Side-chain recognition between a minibinder and ribulose-phosphate 3-epimerase

The binder covered a surface of ribulose-phosphate 3-epimerase from Candidatus Uhrbacteria that was made mostly of loops, with smaller contributions from helices and strands. All structures and binding effects described here were inferred by computation, and none was observed in an experiment.

Target sequence: MNEIIPTILVNSKQEFEKRLRIEEQLAPTIQIDILDGSLFPVVNWHDAEAVAQIETPVSFEIHLMVNNPLPIIAEWVAKVPNVKRAIIHAEIERPLGKIIEEIRTTHFIEAGVAINPETPIEEIHSILGELDVLTIMGVHPGINGAEFEGEYILDKIREAKNRAPELIIEVDGGITAELIPSLIKAGASRFALASAIFKAQNPQKAWQNLQKALQNPL

Starting binder, 64 residues: SPTVALARRMAEANARGPPSPEQARRNEEILALGRARVQELFDRPNMTREAFQEIRELRLYAKM

Structure prediction before any mutation:
């Protein structure tokens, strides 16, 4: 089943809550982006204690754009029961397989790995069978306004699907309604996005157009 | 929740000392039931306060 996951990347509690109140009307799963400056040169607001105080029926996936994800995952899972999935980056200098195993077995959540546009599938081939999700970044994280990297990303999706046909493939960054049909055809089934909703004049109408693109992949 | 009750009893036993090999196998089965139950709760279209409380308890007892 194809799914759009609205994302939250903000610099304050007030902005987080404002974004959440819109997104919880749209989708049952919301992505929280977490940047601490260690992997990319951007820091955002990601206060687990503050998020735990906000009552919401949605589930969260947390996207950890950080070099040392496990302490952050442990804090978020302990404080925020809504967290059902953690996605770490392949570009960290830590043992991915051990981290994935700990996420799944110790924290009782789904585990994923994200790869930047420049990172080939080959670098993670040994762990594909251990993942609940592979996130293929459509743009480099931390570069605001970067454009989707077209046929290269589509080929990467096809390669991942060929190697692991049961693997859920998520695409994150630079997604428009016009891109969704080709991404589905390549093998992606999850689409993490924010600007396609929030740069539109009417977020609810933009959401409806995105949902139509899920229904009409050709 | 039957799964929470199993997980709680496992955690209480573990607090008294290291498990025997037989108990360790049973602990692995209980942890697998807990993971499956958490996944089932997240597969629902809308989460309730009660579902989040059950998830919190299952995760708590798994770590004890």
């Amino acid at each position: 089943m194809n799914e759009i996951i609205p994302t939250i990347l903000v610099n304050s509690k007030q902005e987080f809550e404002k974004r959440l109140r819109i997104e919880e009307q749209l989708a049952p799963t919301i992505q929280i982006d977490i940047l601490d400056g260690s992997l990319f040169p951007v820091v955002n607001w990601h206060d687990a204690e503050a998020v735990a105080q906000i009552e919401t029926p949605v589930s969260f996936e947390i996207h950890l754009m950080v070099n040392n994800p496990l302490p952050i995952i442990a804090e978020w899972v302990a404080k925020v029961p809504n967290v059902k999935r953690a996605i770490i980056h392949a570009e960290i200098e830590r043992p991915l397989g051990k981290i994935i195993e700990e996420i799944r077995t110790t924290h009782f959540i789904e585990a994923g790995v994200a790869i930047n546009p420049e990172t080939p599938i080959e670098e993670i081939h040994s762990i594909l069978g251990e993942l609940d999700v592979l996130t293929i970044m459509g743009v480099h994280p931390g570069i605001n306004g970067a454009e989707f990297e077209g046929e290269y990303i589509l080929d990467k999706i096809r390669e991942a699907k060929n190697r692991a046909p049961e693997l859920i493939i998520e695409v994150d960054g630079g997604i428009t309604a016009e891109l969704i049909p080709s991404l589905i055809k390549a093998g992606a089934s999850r689409f993490a996005l924010a600007s396609a909703i929030f740069k539109a004049q009417n977020p609810q109408k933009a959401w409806q157009n995105l949902q139509k693109a899920l229904q009409n992949p050709l | 929740s039957p799964t929470v009750a199993l997980a709680r009893r496992m955690a209480e036993a573990n607090a008294r000392g290291p498990p025997s090999p037989e108990q360790a196998r049973r602990n692995e089965e209980i942890l697998a039931l807990g993971r499956a139950r958490v996944q089932e709760l997240f597969d629902r279209p809308n989460m309730t306060r009660e579902a989040f409380q059950e998830i919190r308890e299952l995760r708590l007892y798994a770590k004890m």

On the target, the site took in the stretches from E55 to S59, from V77 to K84 and from R104 to E110. The binder faced them with its second and third helices, which were joined by a short loop. Each candidate was made from the best design up to that point, called the template, and was compared with it.

1. F42V shortened a residue in the binder's second helix that rested against target residues S59, N82, V83 and K84. The mutation likely disfavored complex formation, and by a wide margin. The candidate could not be placed reliably on the target, perhaps because valine was too short to cover the surface occupied by the phenyl ring. The starting design remained the template.

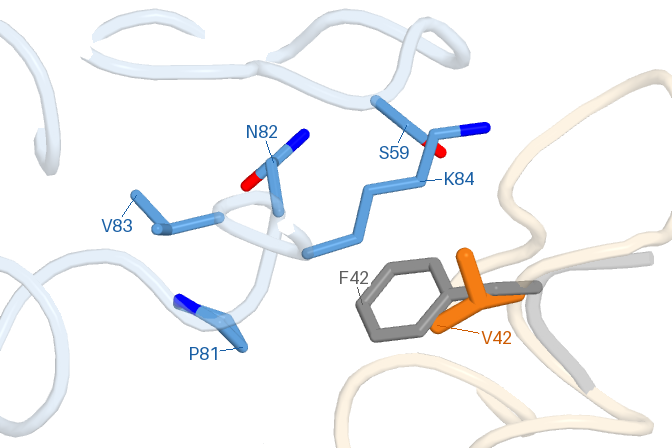
F42V laid onto the template's pose, with the old side chain in gray, the new one in orange and target residues S59 and P81 to K84 in blue. In every panel, a dashed line is a polar contact in that particular model; the text counts only contacts that most of the models share.

2. N46P changed a binder loop residue that had no lasting contact with the target. In summary, the prediction was an improvement. The proline only grazed target P57, but its binder neighbors gained contacts, P45 with target P28 and M47 with target P57. Proline restricts the backbone and may have held the loop in a shape that presented them well. N46P was carried forward.

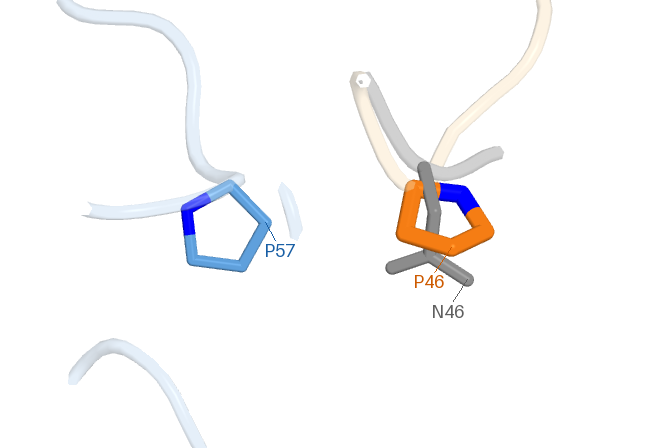
N46P beside target P57.

3. F52Y added a hydroxyl to a ring in the binder's third helix that lay against target P57, P81 and N82. The pairing with the target was computed to be strongly unfavorable. Tyrosine still touched P81 and N82 and formed hydrogen bonds to N82 and the backbone of target V58, while binder L58 gained contact with target F108. Packing against P57 was lost, however, and the new bonds may not have repaid the cost of stripping water from the hydroxyl. The template kept F52.

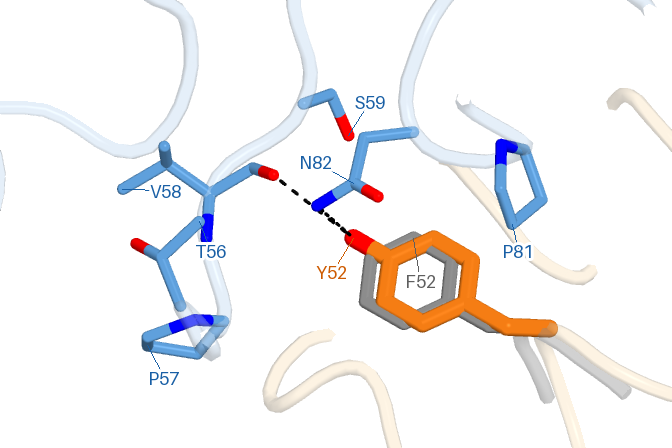
F52Y among target residues T56 to S59, P81 and N82.

4. L58Y enlarged a residue in the binder's third helix that only brushed target F108. On evaluation, this candidate was predicted to be a much looser binder than the template. No dependable bound arrangement emerged, so contacts could not explain the loss, although crowding by the larger ring was one possibility. Leucine was retained.

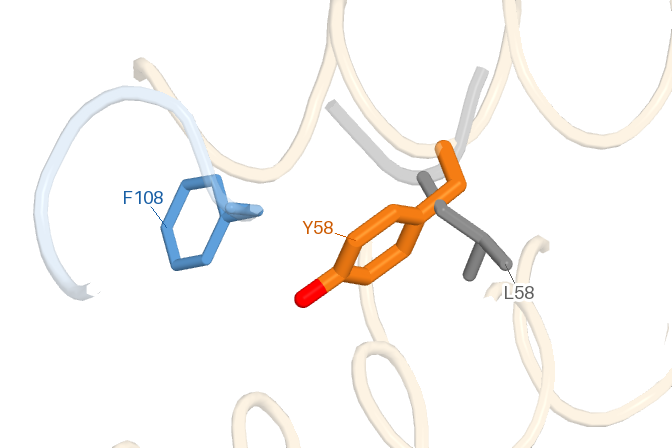
L58Y next to target F108.

5. R49H replaced an arginine early in the binder's third helix that leaned on target E55. It yielded a binder expected to grip the target about as firmly as the template did. Histidine made no persistent contact with the target, which suggested that the contact with E55 contributed little. The mutation was not adopted.

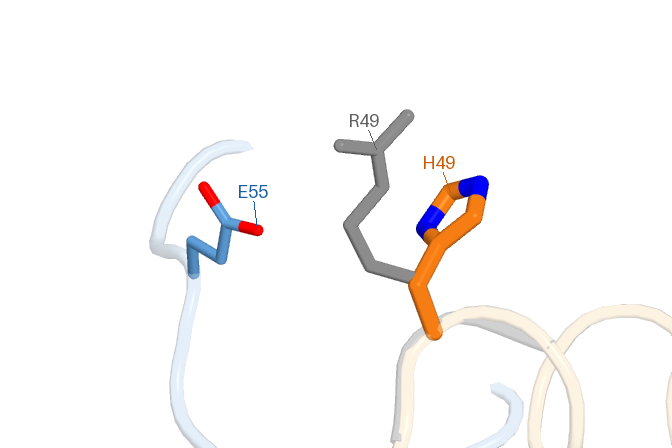
R49H with target E55.

6. R35V put a short, branched side chain into the binder's second helix, where arginine had lain against target F108. Predicted binding deteriorated sharply, and the candidate's position on the target was uncertain. Valine probably lacked the reach of arginine's long side chain, and it also tends to suit helices poorly. R35 stayed.

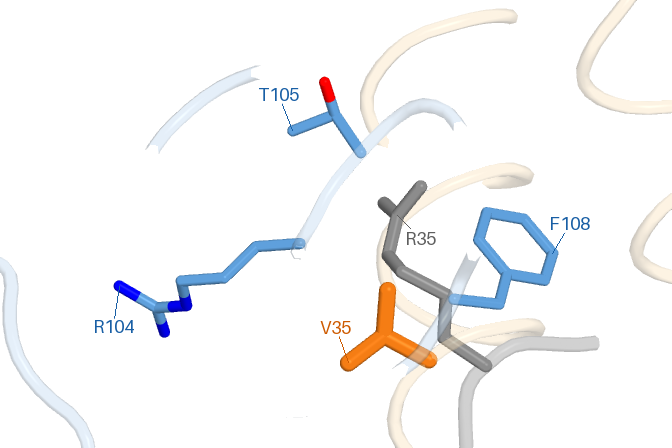
R35V near target R104, T105 and F108.

7. F42Q placed an amide where the binder's phenyl ring met target S59, N82, V83 and K84. The change likely hindered complex formation severely. No trustworthy model of the complex was obtained. Since glutamine is longer than valine but polar, the two results together suggested a need for a large nonpolar surface at this position. The template was unchanged.

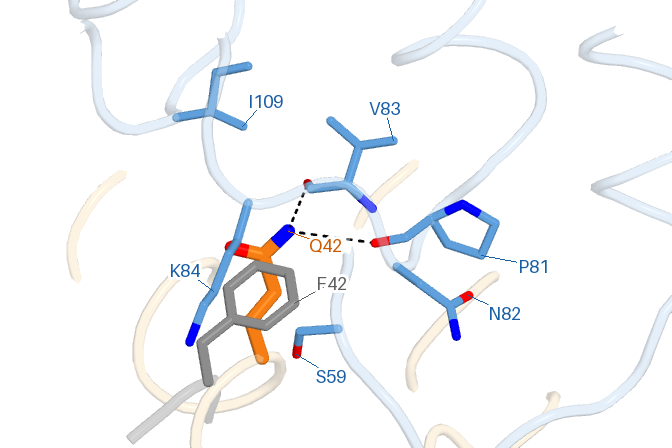
F42Q with target S59, P81 to K84 and I109.

8. Q39M exchanged a glutamine in the binder's second helix, hydrogen-bonded to target E110, for a nonpolar residue of similar length. The computed result amounted to an improvement. Methionine gave up that bond and settled against target I109. Binder R35 also gained hydrogen bonds to the backbone of target R104 and I109, despite approaching the positive charge of R104. The new packing and backbone bonds plausibly outweighed both that repulsion and the lost bond. Q39M joined N46P in the template.

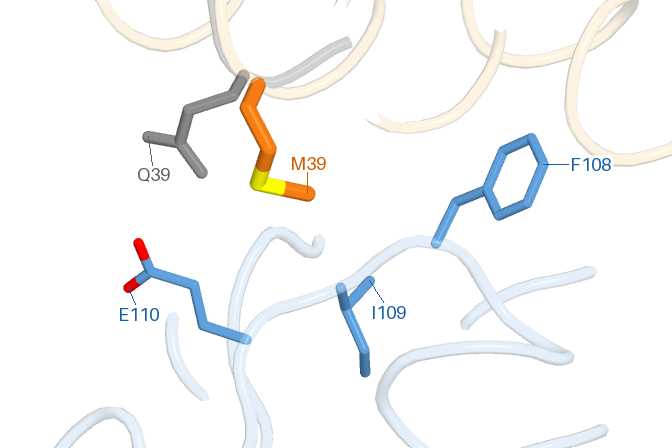
Q39M alongside target F108, I109 and E110.

9. R59K kept a positive charge in the binder's third helix, where arginine touched target V77 and F108 and formed hydrogen bonds to the backbone of target P81, V83, H107 and F108. For binding to the target, the modelled effect was highly unfavorable. The candidate had no well-defined bound position. Lysine's amine presumably could not bridge the separate backbone segments reached by arginine's broad, flat guanidinium group. Arginine was kept.

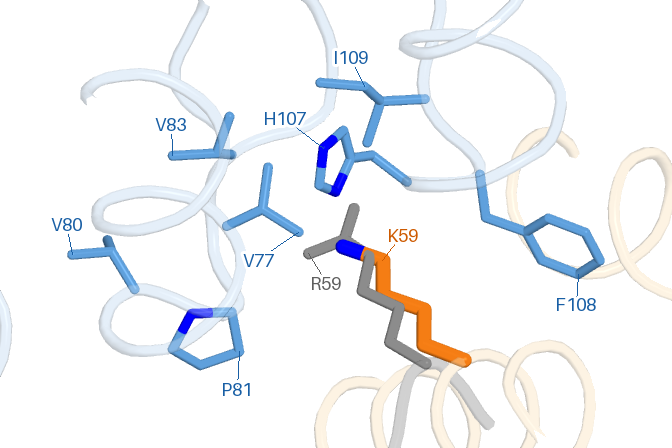
R59K amid target residues including V77, P81, V83, H107 and F108.

10. R59Y substituted an aromatic ring for the same binder arginine, which linked the target backbone around P81 to that around F108. The resulting binder was predicted to hold the target far less firmly than the template. Its placement was also unresolved. Neither charge nor a flat side chain had been enough, which pointed to arginine's arrangement of hydrogen-bond donors as the likely requirement. R59 remained.

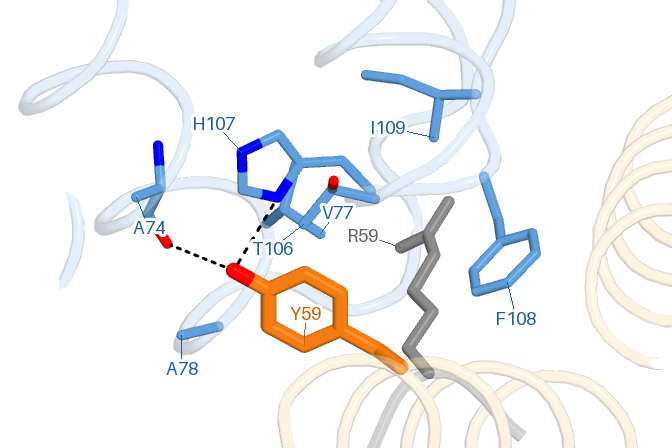
R59Y with target V77, A78 and T106 to I109.

11. F52L put a smaller aliphatic side chain in place of the binder ring that contacted target P57, P81 and N82. Computed binding improved over the template. Leucine kept P81 and N82 but no longer packed against P57, and binder M47 gained contact with target S59. Taken with F52Y, this suggested a confined nonpolar site, where less bulk may have let the neighboring binder loop fit better. F52L was carried forward.

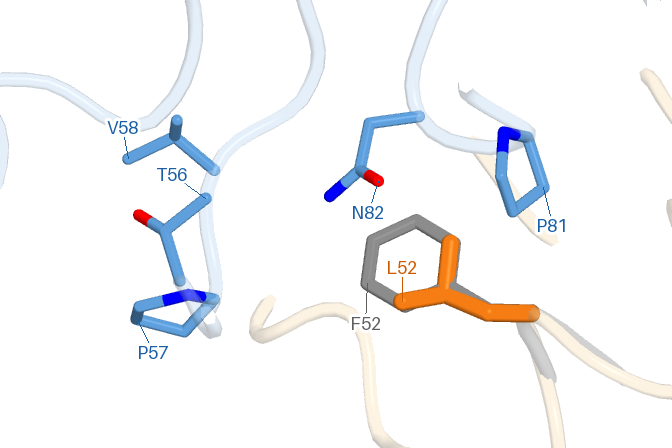
F52L among target T56 to V58, P81 and N82.

12. R56P introduced proline within the binder's third helix, at a residue that touched target P81. This mutation likely worked heavily against complex formation. No reliable bound structure was found. Proline lacks the amide hydrogen that helical hydrogen bonding requires, so the residue that suited loop position 46 may have distorted the helix here. The template retained R56.

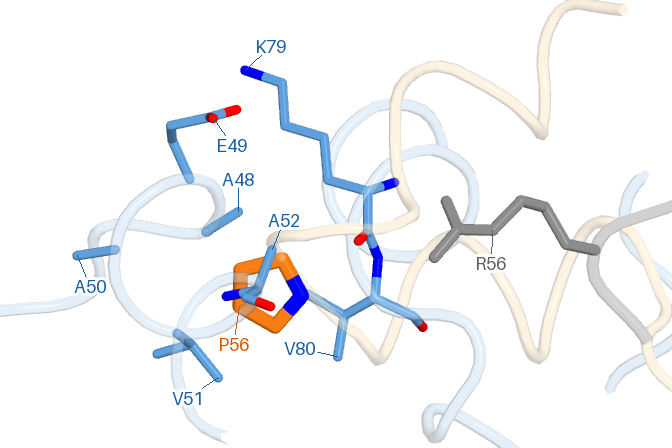
R56P laid onto the template's pose, with target A48 to A52, K79 and V80.

13. R35Y replaced the binder arginine that by then lay against target R104 and F108 and bonded to the backbone of target R104 and I109. Overall, the change was predicted to be roughly neutral. Tyrosine kept only the contact with F108, and binder V38 lost its own contact with that target residue. Relief of charge repulsion near R104 may have offset these losses. Together with R35V, the result implied that sufficient reach toward F108 mattered more than charge. The template was left as it was.

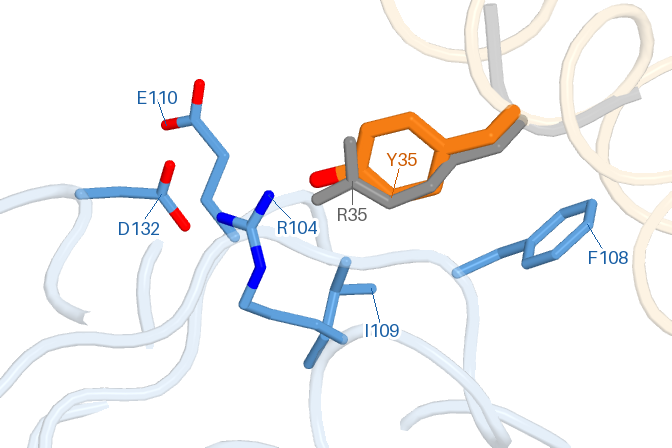
R35Y near target R104, F108 to E110 and D132.

14. F42Q was made in the template carrying Q39M/N46P/F52L, where the binder's phenyl ring still covered target S59, N82, V83 and K84. The effect on association with the target was computed to be very unfavorable. Glutamine touched K84 and formed hydrogen bonds to the backbone of target P81 and V83. Elsewhere, binder R35 lost its bond to the backbone of target I109, and binder M47 parted from target S59. Polar contacts apparently could not replace the ring's broad packing, and F42 was kept.

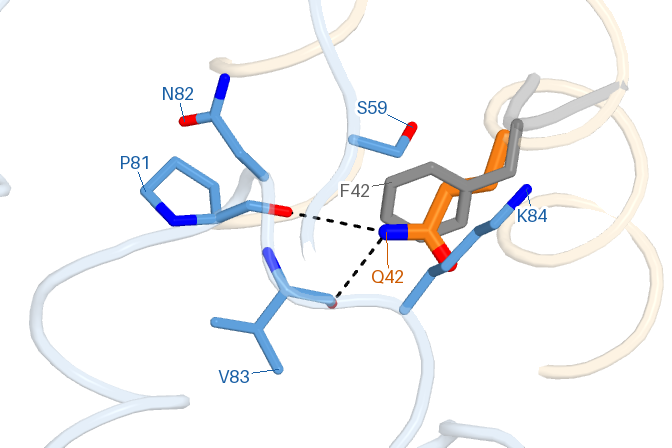
F42Q beside target S59 and P81 to K84.

15. M47F brought a ring into the binder's loop, where methionine touched target P57 and S59 and shared a backbone-to-backbone hydrogen bond with P57. This candidate was modelled as a far looser binder than the template. Phenylalanine contacted target V58 and S59, and binder P46 came against P57, but the backbone bond disappeared, as did the bond from binder R35 to target I109. The bulkier, less flexible side chain may have displaced the loop. M47 was retained.

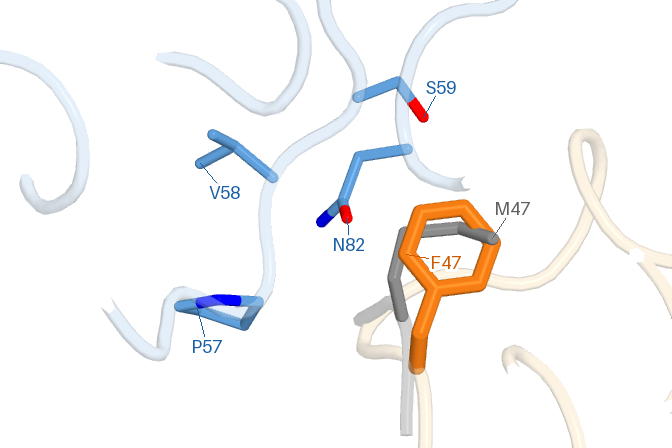
M47F with target P57 to S59 and N82.

The best design of the series carried Q39M/N46P/F52L. It was predicted to bind far better than the starting design, and its interface was modelled with confidence.

Final binder: SPTVALARRMAEANARGPPSPEQARRNEEILALGRARVMELFDRPPMTREALQEIRELRLYAKM

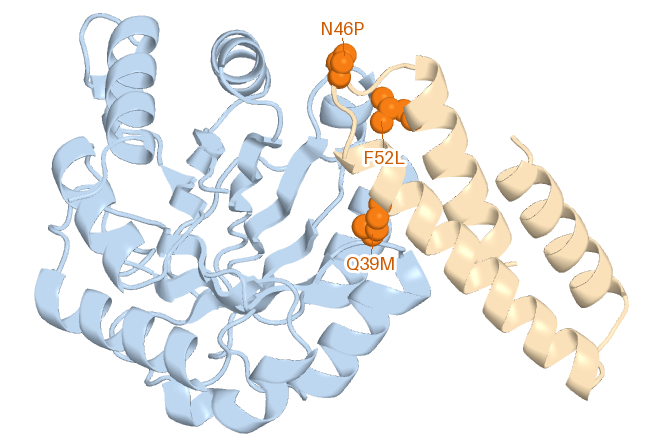
The whole final complex, with the target in pale blue, the binder in pale orange and the side chains introduced by Q39M/N46P/F52L as orange spheres.

The predictions favored a binder anchored by phenylalanine at position 42, spread over target S59 and N82 to K84, and by arginine at position 59, bridging the target backbone around P81 and F108. They also favored methionine at binder position 39 against target I109, a compact nonpolar leucine at 52 against target P81 and N82, and a side chain at 35 large enough to reach target F108, whether arginine or tyrosine. In the binder's loop, proline at 46 and flexible methionine at 47 were preferred beside target P57, while the contact from position 49 to target E55 appeared dispensable. The predictions argued against valine at binder positions 35 and 42, glutamine at 42, phenylalanine at 47, tyrosine at 52 or 58, proline within the helix at 56, and lysine or tyrosine at 59. Where this target offered nonpolar packing, they favored a side chain that fitted it over one that added hydrogen bonds.